The target is the TnpV protein of Enterococcus, or possibly one domain of it. Its binding site is mostly helical and mixes charged side chains with aromatic and other nonpolar ones. The binder is a 74-residue miniprotein with four helices.

Target sequence: MNMSLKYYENETGQLIPEVEYPNYPLGRFGKIAVAKLQEENPVEYQIKLVEGDLMKWGHEINKKVWNRVSELTEALEEANPLTPAQQANFEEASKIRMQFREQAIELAMSEIL

Starting binder sequence: MSEVEKVAKKIMRFAKALGIKDAENAEEALRALAKRYGFDSADDALHRYNYLKKKDPEEAEIVKLIAEVMKKSE

Modelled complex:
């Protein structure tokens, strides 16, 4: 059992138990991971579903991909630093950083999904 | 010019720089930006915000506003 007897205090001073259903949003990559698991490994999908682990697993995959995107984006930016002129131009800097992010997303998805 | 108007103009300029042409106001621009970033939920946007806040605070604030707009819809 992983449900603990923890409480938080709301704005009126009441102690509210944290023993509620966990919120594990899948996100973009978690939805992809769950769909792929169901299609490619339906037995494992059913095991995770029956054991109540599916949403947590998808959420962790989503986090892993976004963390990898951050790592790869940083590496691309370090390898291709903006020039002073580009840094001073908000619109140009924004385009370049988005391009790095798009590349990082493709790489992270290929590695993890 | 008010802070709200300054922020709205920055959002519109950023959206336009990223190819968003059809937004009539800042909220529409933020929703279109969510799609451009590939965010599926406010949680996705907040993760990007945490990466950006020390690296590019100006973009980070726009992404935070994206998260807020997305959360209104959840």
């Amino acid at each position: 059992m992983n449900m603990s007897l923890k409480y938080y205090e709301n704005e009126t001073g009441q102690l509210i138990p944290e023993v509620e259903y966990p919120n594990y949003p899948l996100g973009r990559f978690g939805k992809i991971a769950v769909a792929k698991l169901q299609e490619e490994n339906p037995v494992e999908y059913q095991i995770k579903l029956v054991e109540g682990d599916l949403m947590k697993w998808g959420h962790e995959i989503n986090k892993k991909v976004w963390n990898r995107v951050s790592e790869l984006t940083e590496a691309l930016e370090e390898a291709n630093p903006l020039t002073p002129a580009q840094q001073a131009n908000f619109e140009e800097a924004s385009k370049i950083r988005m391009q790095f992010r798009e590349q990082a997303i493709e790489l992270a998805m290929s590695e993890i999904l | 010019m008010s802070e709200v108007e300054k922020v709205a103009k920055k959002i519109m300029r950023f959206a336009k720089a990223l190819g968003i042409k059809d937004a009539e106001n800042a909220e529409e621009a933020l929703r279109a930006l969510a799609k451009r970033y590939g965010f599926d939920s406010a949680d996705d946007a907040l993760h990007r915000y945490n990466y950006l806040k020390k690296k590019d605070p100006e973009e980070a604030e726009i992404v935070k506003l994206i998260a807020e707009v997305m959360k209104k819809s959840e």

Nothing here has been measured: every structure and every outcome is a prediction. Each candidate is made from the running best, initially the starting binder, and compared with it.

## Asp44 to Val

Binder Asp44, in helix 3, hydrogen-bonds to the target's Asn62, Trp66 and Arg28 backbone, and rests against Trp66. With Val there, does the binder become less sticky?

Yes, it is predicted to be less sticky, and the mutation is dropped. No reliable bound arrangement emerges. The valine side chain cannot form hydrogen bonds, which probably explains the loss.

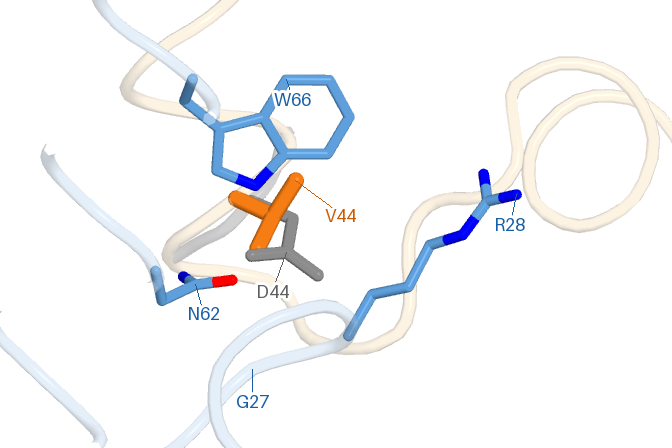
Asp44 to Val, overlaid on the earlier pose, with the old side chain gray, the new one orange, and target Gly27, Arg28, Asn62 and Trp66 blue. Dashes in these pictures mark polar contacts in a single prediction; the text counts only contacts that most of the models share.

## Asp56 to Asn

Binder Asp56, in a loop, forms a salt bridge with target Arg97. Suppose it becomes Asn: is that an upgrade for binding?

No, the prediction is more of a wash, and Asp stays. Asn still lies against Arg97 without the charge pairing, suggesting that this bridge adds little.

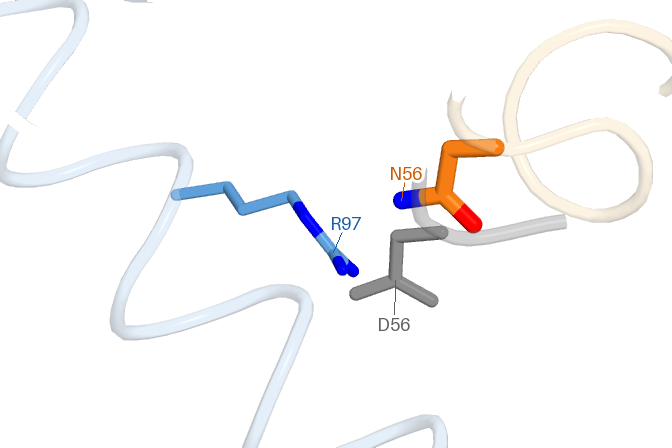
Asp56 to Asn, beside target Arg97.

## Glu58 to Gln

Binder Glu58, in helix 4, leans on target Phe90. If it becomes Gln, is the result a stronger or weaker binder?

Neither: predicted binding is comparable, so the running best stands. Gln meets the same ring, a contact that seems to need no charge.

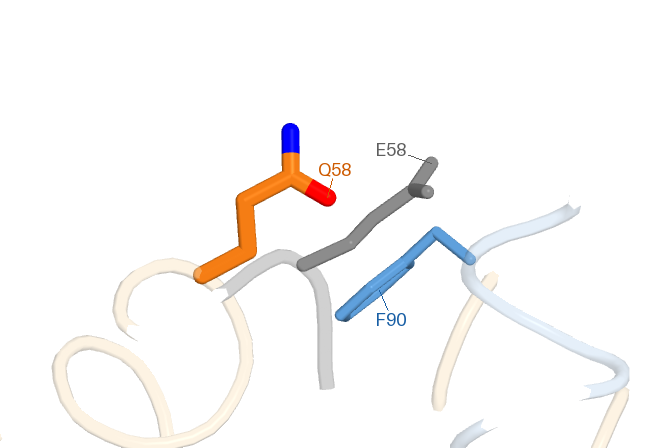
Glu58 to Gln, beside target Phe90.

## Ala17 to Ser

Binder Ala17, in helix 1, sits against target Glu91. Does Ser here make the binder less sticky?

No, it is predicted to be stickier, and this candidate becomes the running best. Ser keeps the Glu91 contact. Elsewhere, binder Asp56 and Glu59 reach target Phe90, and Glu59 hydrogen-bonds to target Ser94, while binder Leu18 leaves target Met98. The local contact does not explain the gain, which may come from a small shift in seating.

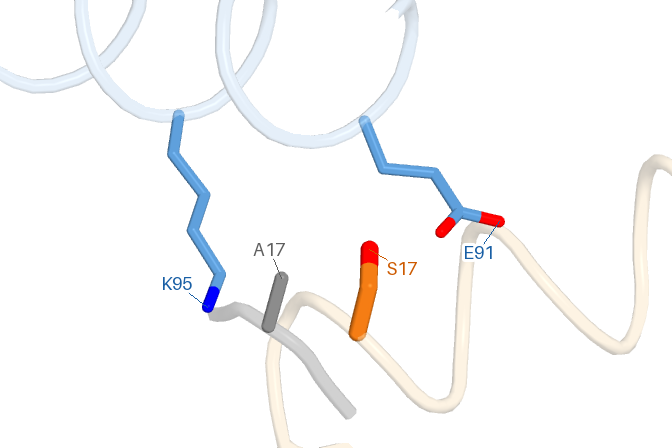
Ala17 to Ser, near target Glu91 and Lys95.

## Lys55 to Ala and Lys72 to Tyr

Binder Lys55, in helix 3, pairs with target Glu74, while Lys72, in helix 4, has no lasting target contact. Would swapping in Ala and Tyr, respectively, be an upgrade?

No, it is a large predicted downgrade, and both are discarded. The binder finds no dependable placement. Losing the salt bridge could matter, but the two mutations cannot be separated.

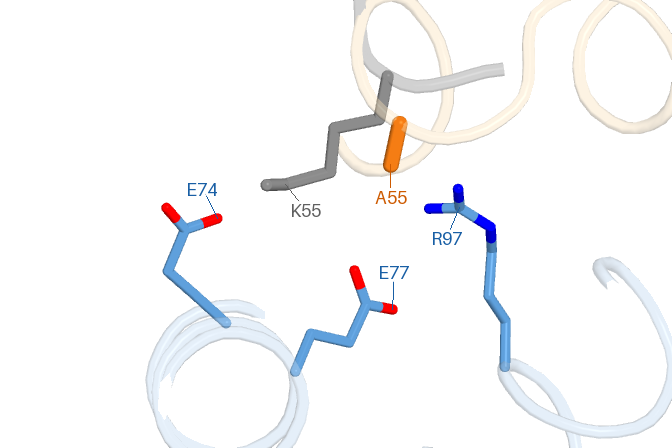
Lys55 to Ala, overlaid on the earlier pose near target Glu74, Glu77 and Arg97.

## Asp56 to Glu

In the running best, the binder's loop residue Asp56 touches target Phe90. If it lengthens to Glu, would you call the binder stronger or weaker?

Neither: computed binding is comparable, and Asp remains. Glu hydrogen-bonds to target Gln87 and forms a salt bridge with Arg97. Among other shifts, binder Asp44 and Tyr51 lose hydrogen bonds to target Arg28 and Glu77, respectively, so gains and losses may cancel.

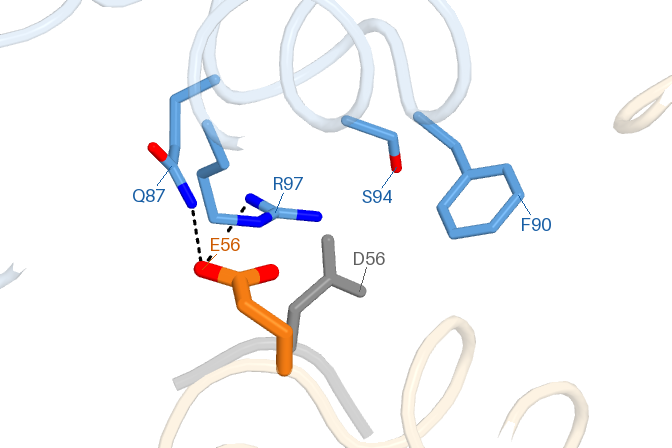
Asp56 to Glu, among target Gln87, Phe90, Ser94 and Arg97.

## Asp40 to Tyr and Lys55 to Gln

The binder's loop residue Asp40 nestles against target Gly27, Arg28 and Lys31, forming a salt bridge with the last. Binder Lys55 pairs with target Glu74. With Tyr at 40 and Gln at 55, is the binder less sticky?

Yes, far less in the prediction, and neither is kept. The complex is too uncertain to read for contacts. Removing two charge pairs is a plausible cause, though each one's share is unknown.

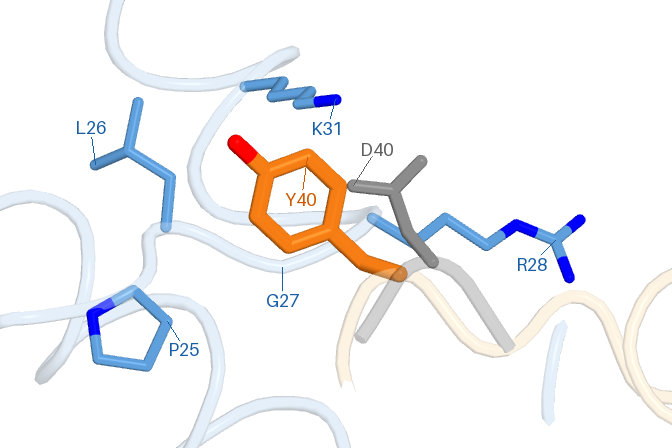
Asp40 to Tyr, overlaid on the earlier pose near target Pro25, Leu26, Gly27, Arg28 and Lys31.

## Tyr37 to Ala and Asp44 to Arg

Binder Tyr37, in helix 2, lies against target Met98 and Arg101, with a backbone hydrogen bond to the latter. Binder Asp44 hydrogen-bonds to target Arg28, Asn62 and Trp66. Suppose they become Ala and Arg: is that an upgrade?

No, predicted binding falls sharply, and the running best stays. No trustworthy docking results. Ala removes a broad ring, and Arg puts a long, positive side chain where a short acid sat. Either could be harmful.

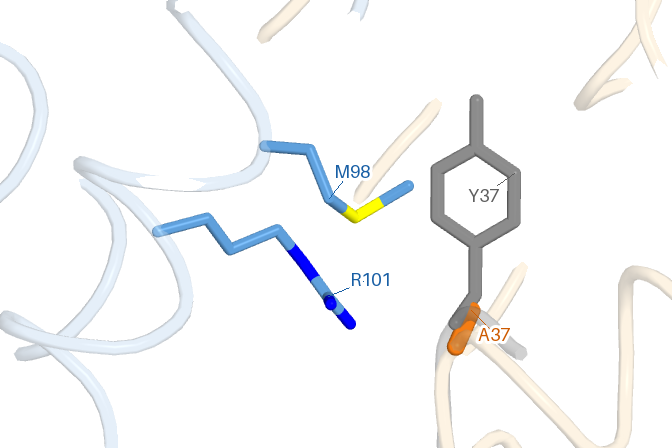
Tyr37 to Ala, overlaid on the earlier pose near target Met98 and Arg101.

## Arg13 to Lys and Glu68 to Trp

Binder Arg13, in helix 1, forms a salt bridge with target Glu91, while Glu68, in helix 4, has no consistent target partner. Do Lys at 13 and Trp at 68 give a stronger or weaker binder?

Weaker, by prediction, so the pair is set aside. The binder's position is uncertain, leaving no contacts to explain the result. Lys preserves the charge, making Trp the more drastic change, but neither is tested alone.

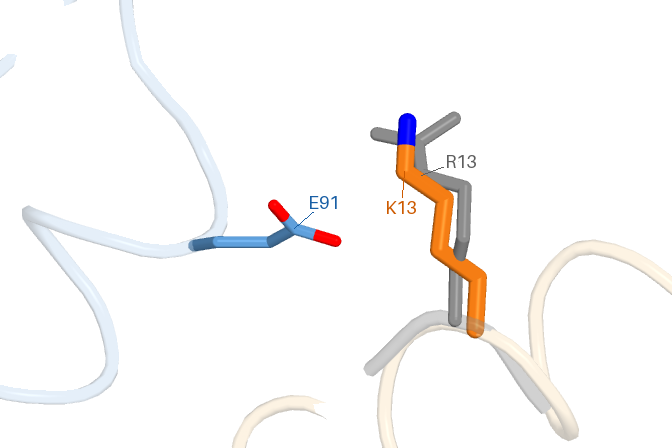
Arg13 to Lys, beside target Glu91.

## Arg48 to Glu

Binder Arg48, in helix 3, presses against target Arg101, which is also positive. With Glu in its place, does the binder become less sticky?

No, it is predicted to be far stickier, and becomes the running best. Glu48 forms a salt bridge with Arg101, and turning repulsion into attraction is the likely reason. Binder Leu18 and Arg36 also gain contact with target Met98, and binder Leu52 with target Arg97, although binder Tyr37 and Tyr51 give up some contacts.

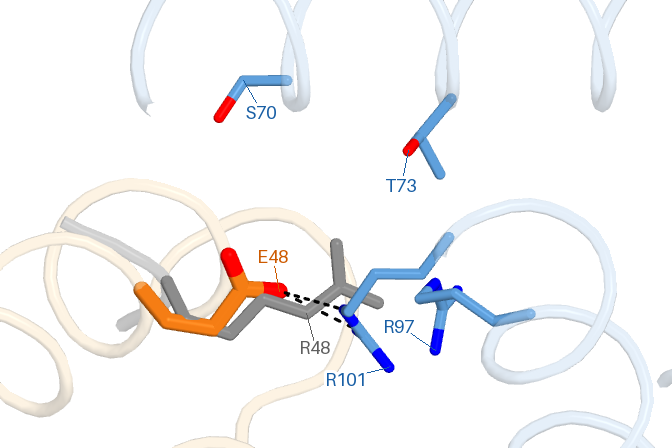
Arg48 to Glu, among target Ser70, Thr73, Arg97 and Arg101.

## Glu59 to Leu

Binder Glu59, in helix 4, touches target Phe90, hydrogen-bonds to Ser94 and pairs with both Arg97 and Arg101. Suppose Leu is swapped in: is that an upgrade?

No, it is a large predicted downgrade, and Glu stays. Of those partners, Leu keeps only Phe90. Nonpolar contact apparently cannot replace a carboxylate serving three polar groups.

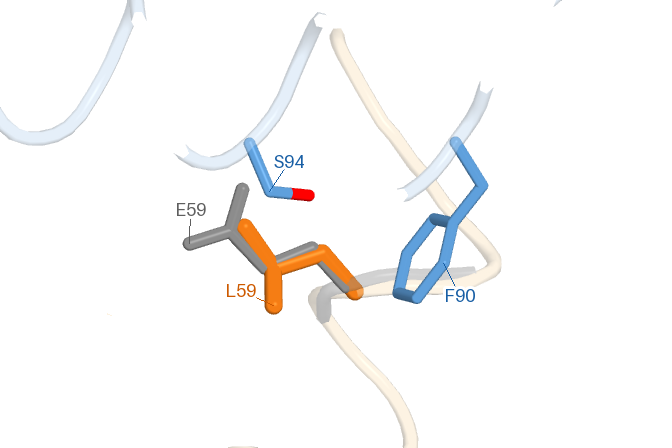
Glu59 to Leu near target Phe90 and Ser94, with the old binder overlaid on the new pose.

## Tyr37 to Ser and Glu48 to Ser

Binder Tyr37 covers target Met98 and Arg101, and binder Glu48 pairs with that same arginine. If both become Ser, is the binder stronger or weaker?

Much weaker in the model, and both are dropped. Ser37 only grazes target Arg28 and Met98, and Ser48 hardly reaches Arg101. Serine seems too short for either role, though the blame cannot be divided.

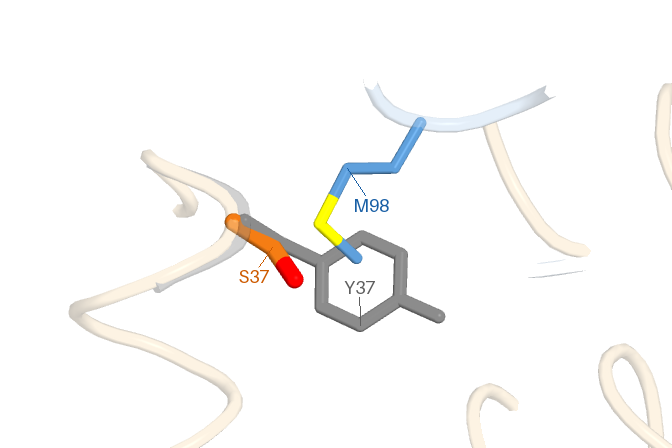
Tyr37 to Ser near target Met98, with the old binder overlaid on the new pose.

## Tyr37 to Glu

Binder Tyr37 still rests on target Met98 and Arg101. With Glu here as the only mutation, is the binder less sticky?

Yes, it is predicted to be far less sticky, so Tyr remains. Glu does touch Met98 and gains a salt bridge with Arg101. However, binder Arg36 loses target Met98, and binder Leu52 and Glu59 lose their links to target Arg97. The aromatic ring probably supports this patch in a way that another charge pair cannot.

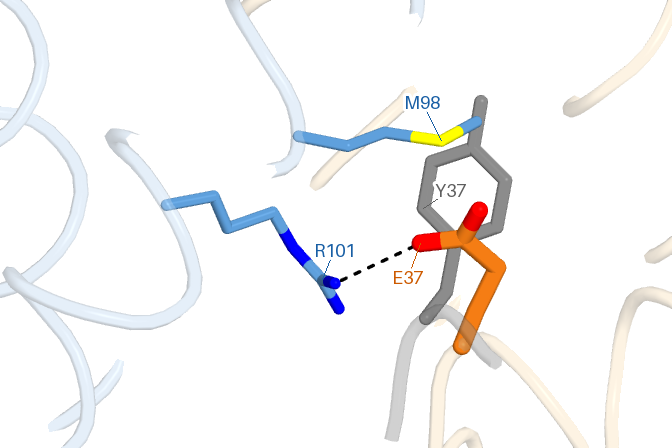
Tyr37 to Glu, beside target Met98 and Arg101.

## Leu18 to Lys and Asp40 to Thr

Binder Leu18, in helix 1, contacts target Lys95 and Met98. Binder Asp40 sits against target Gly27 and Arg28 and pairs with Lys31. Would Lys at 18 and Thr at 40 be an upgrade?

No, they are a steep predicted downgrade and are not carried forward. No convincing complex forms. Lys may be repelled by target Lys95, and Thr cannot keep the salt bridge, so either or both could be responsible.

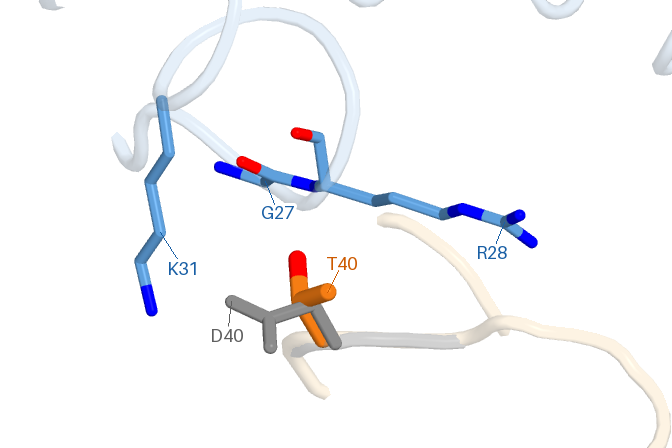
Asp40 to Thr, overlaid on the earlier pose near target Gly27, Arg28 and Lys31.

## Met70 to Leu

Binder Met70, in helix 4, makes no persistent contact with the target. If it becomes Leu, is binding stronger or weaker?

Neither: the prediction is comparable, and Met stays. Leu also remains off the interface, which probably explains the indifference.

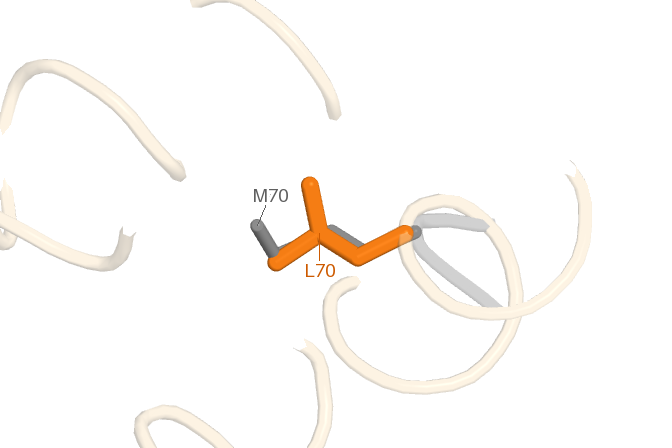
Met70 to Leu, with no target residue close enough to draw.

## Glu48 to Phe

Binder Glu48 forms a salt bridge with target Arg101. With Phe there, does the binder become less sticky?

Yes, far less by prediction, and Glu is retained. Phe lies against Arg101 but cannot balance its charge, and binder Glu59 loses its own bridge to that arginine. Since Arg also touches Arg101 and fares much worse than Glu, negative charge appears to be what counts here.

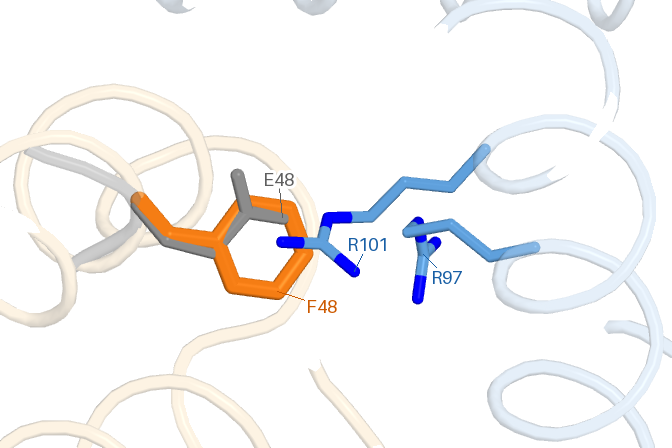
Glu48 to Phe near target Arg97 and Arg101, with the old binder overlaid on the new pose.

## Arg13 to Lys and Leu18 to Met

In binder helix 1, Arg13 touches and pairs with target Glu91, while Leu18 meets target Lys95 and Met98. Suppose they become Lys and Met: is that an upgrade?

Yes, it is a predicted upgrade, and both enter the running best. Lys13 keeps the salt bridge, and Met18 adds target Ser94 to the leucine's contacts, while binder Glu59 loses its hydrogen bond to that serine. Flexible methionine may fit better, but neither mutation can be credited alone.

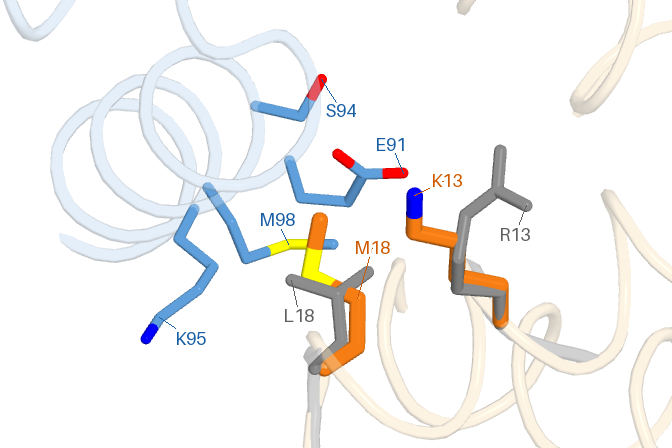
Arg13 to Lys and Leu18 to Met near target Glu91, Ser94, Lys95 and Met98, with the old binder overlaid on the new pose.

## What the target wants

That last candidate is the overall best. It carries Arg13 to Lys, Ala17 to Ser, Leu18 to Met and Arg48 to Glu, and is predicted to bind far better than the start, with a confidently modelled interface.

Final binder sequence: MSEVEKVAKKIMKFAKSMGIKDAENAEEALRALAKRYGFDSADDALHEYNYLKKKDPEEAEIVKLIAEVMKKSE

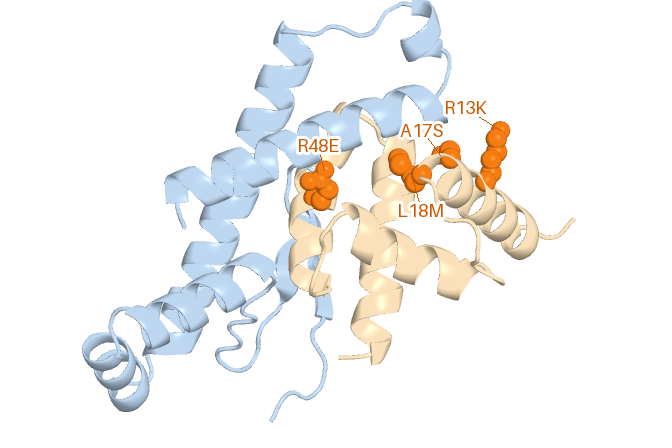
The whole final complex, with the target pale blue, the binder pale orange and the side chains that differ from the start as orange spheres.

The predictions most clearly favor acidic and aromatic side chains around target Arg97, Met98 and Arg101. Binder Glu48 pairs with Arg101, binder Glu59 pairs with both arginines, and the ring of binder Tyr37 covers Met98 and Arg101.

Toward target Asn62 and Trp66, they favor a short hydrogen-bonding side chain, binder Asp44. Binder Asp40 and Lys55, which end up paired with target Lys31 and Glu77, also look worth keeping, though that evidence comes only from double mutations. In binder helix 1, the preference is for small, polar Ser17 beside target Glu91, along with the combination of positive Lys13 and nonpolar Met18. Binder positions 56, 58 and 70 tolerate the conservative changes tried, without gain.

The predictions argue against a positive or aromatic residue at binder position 48, a nonpolar replacement for the acid at 44 or 59, and giving up the ring at 37, even in exchange for a new salt bridge.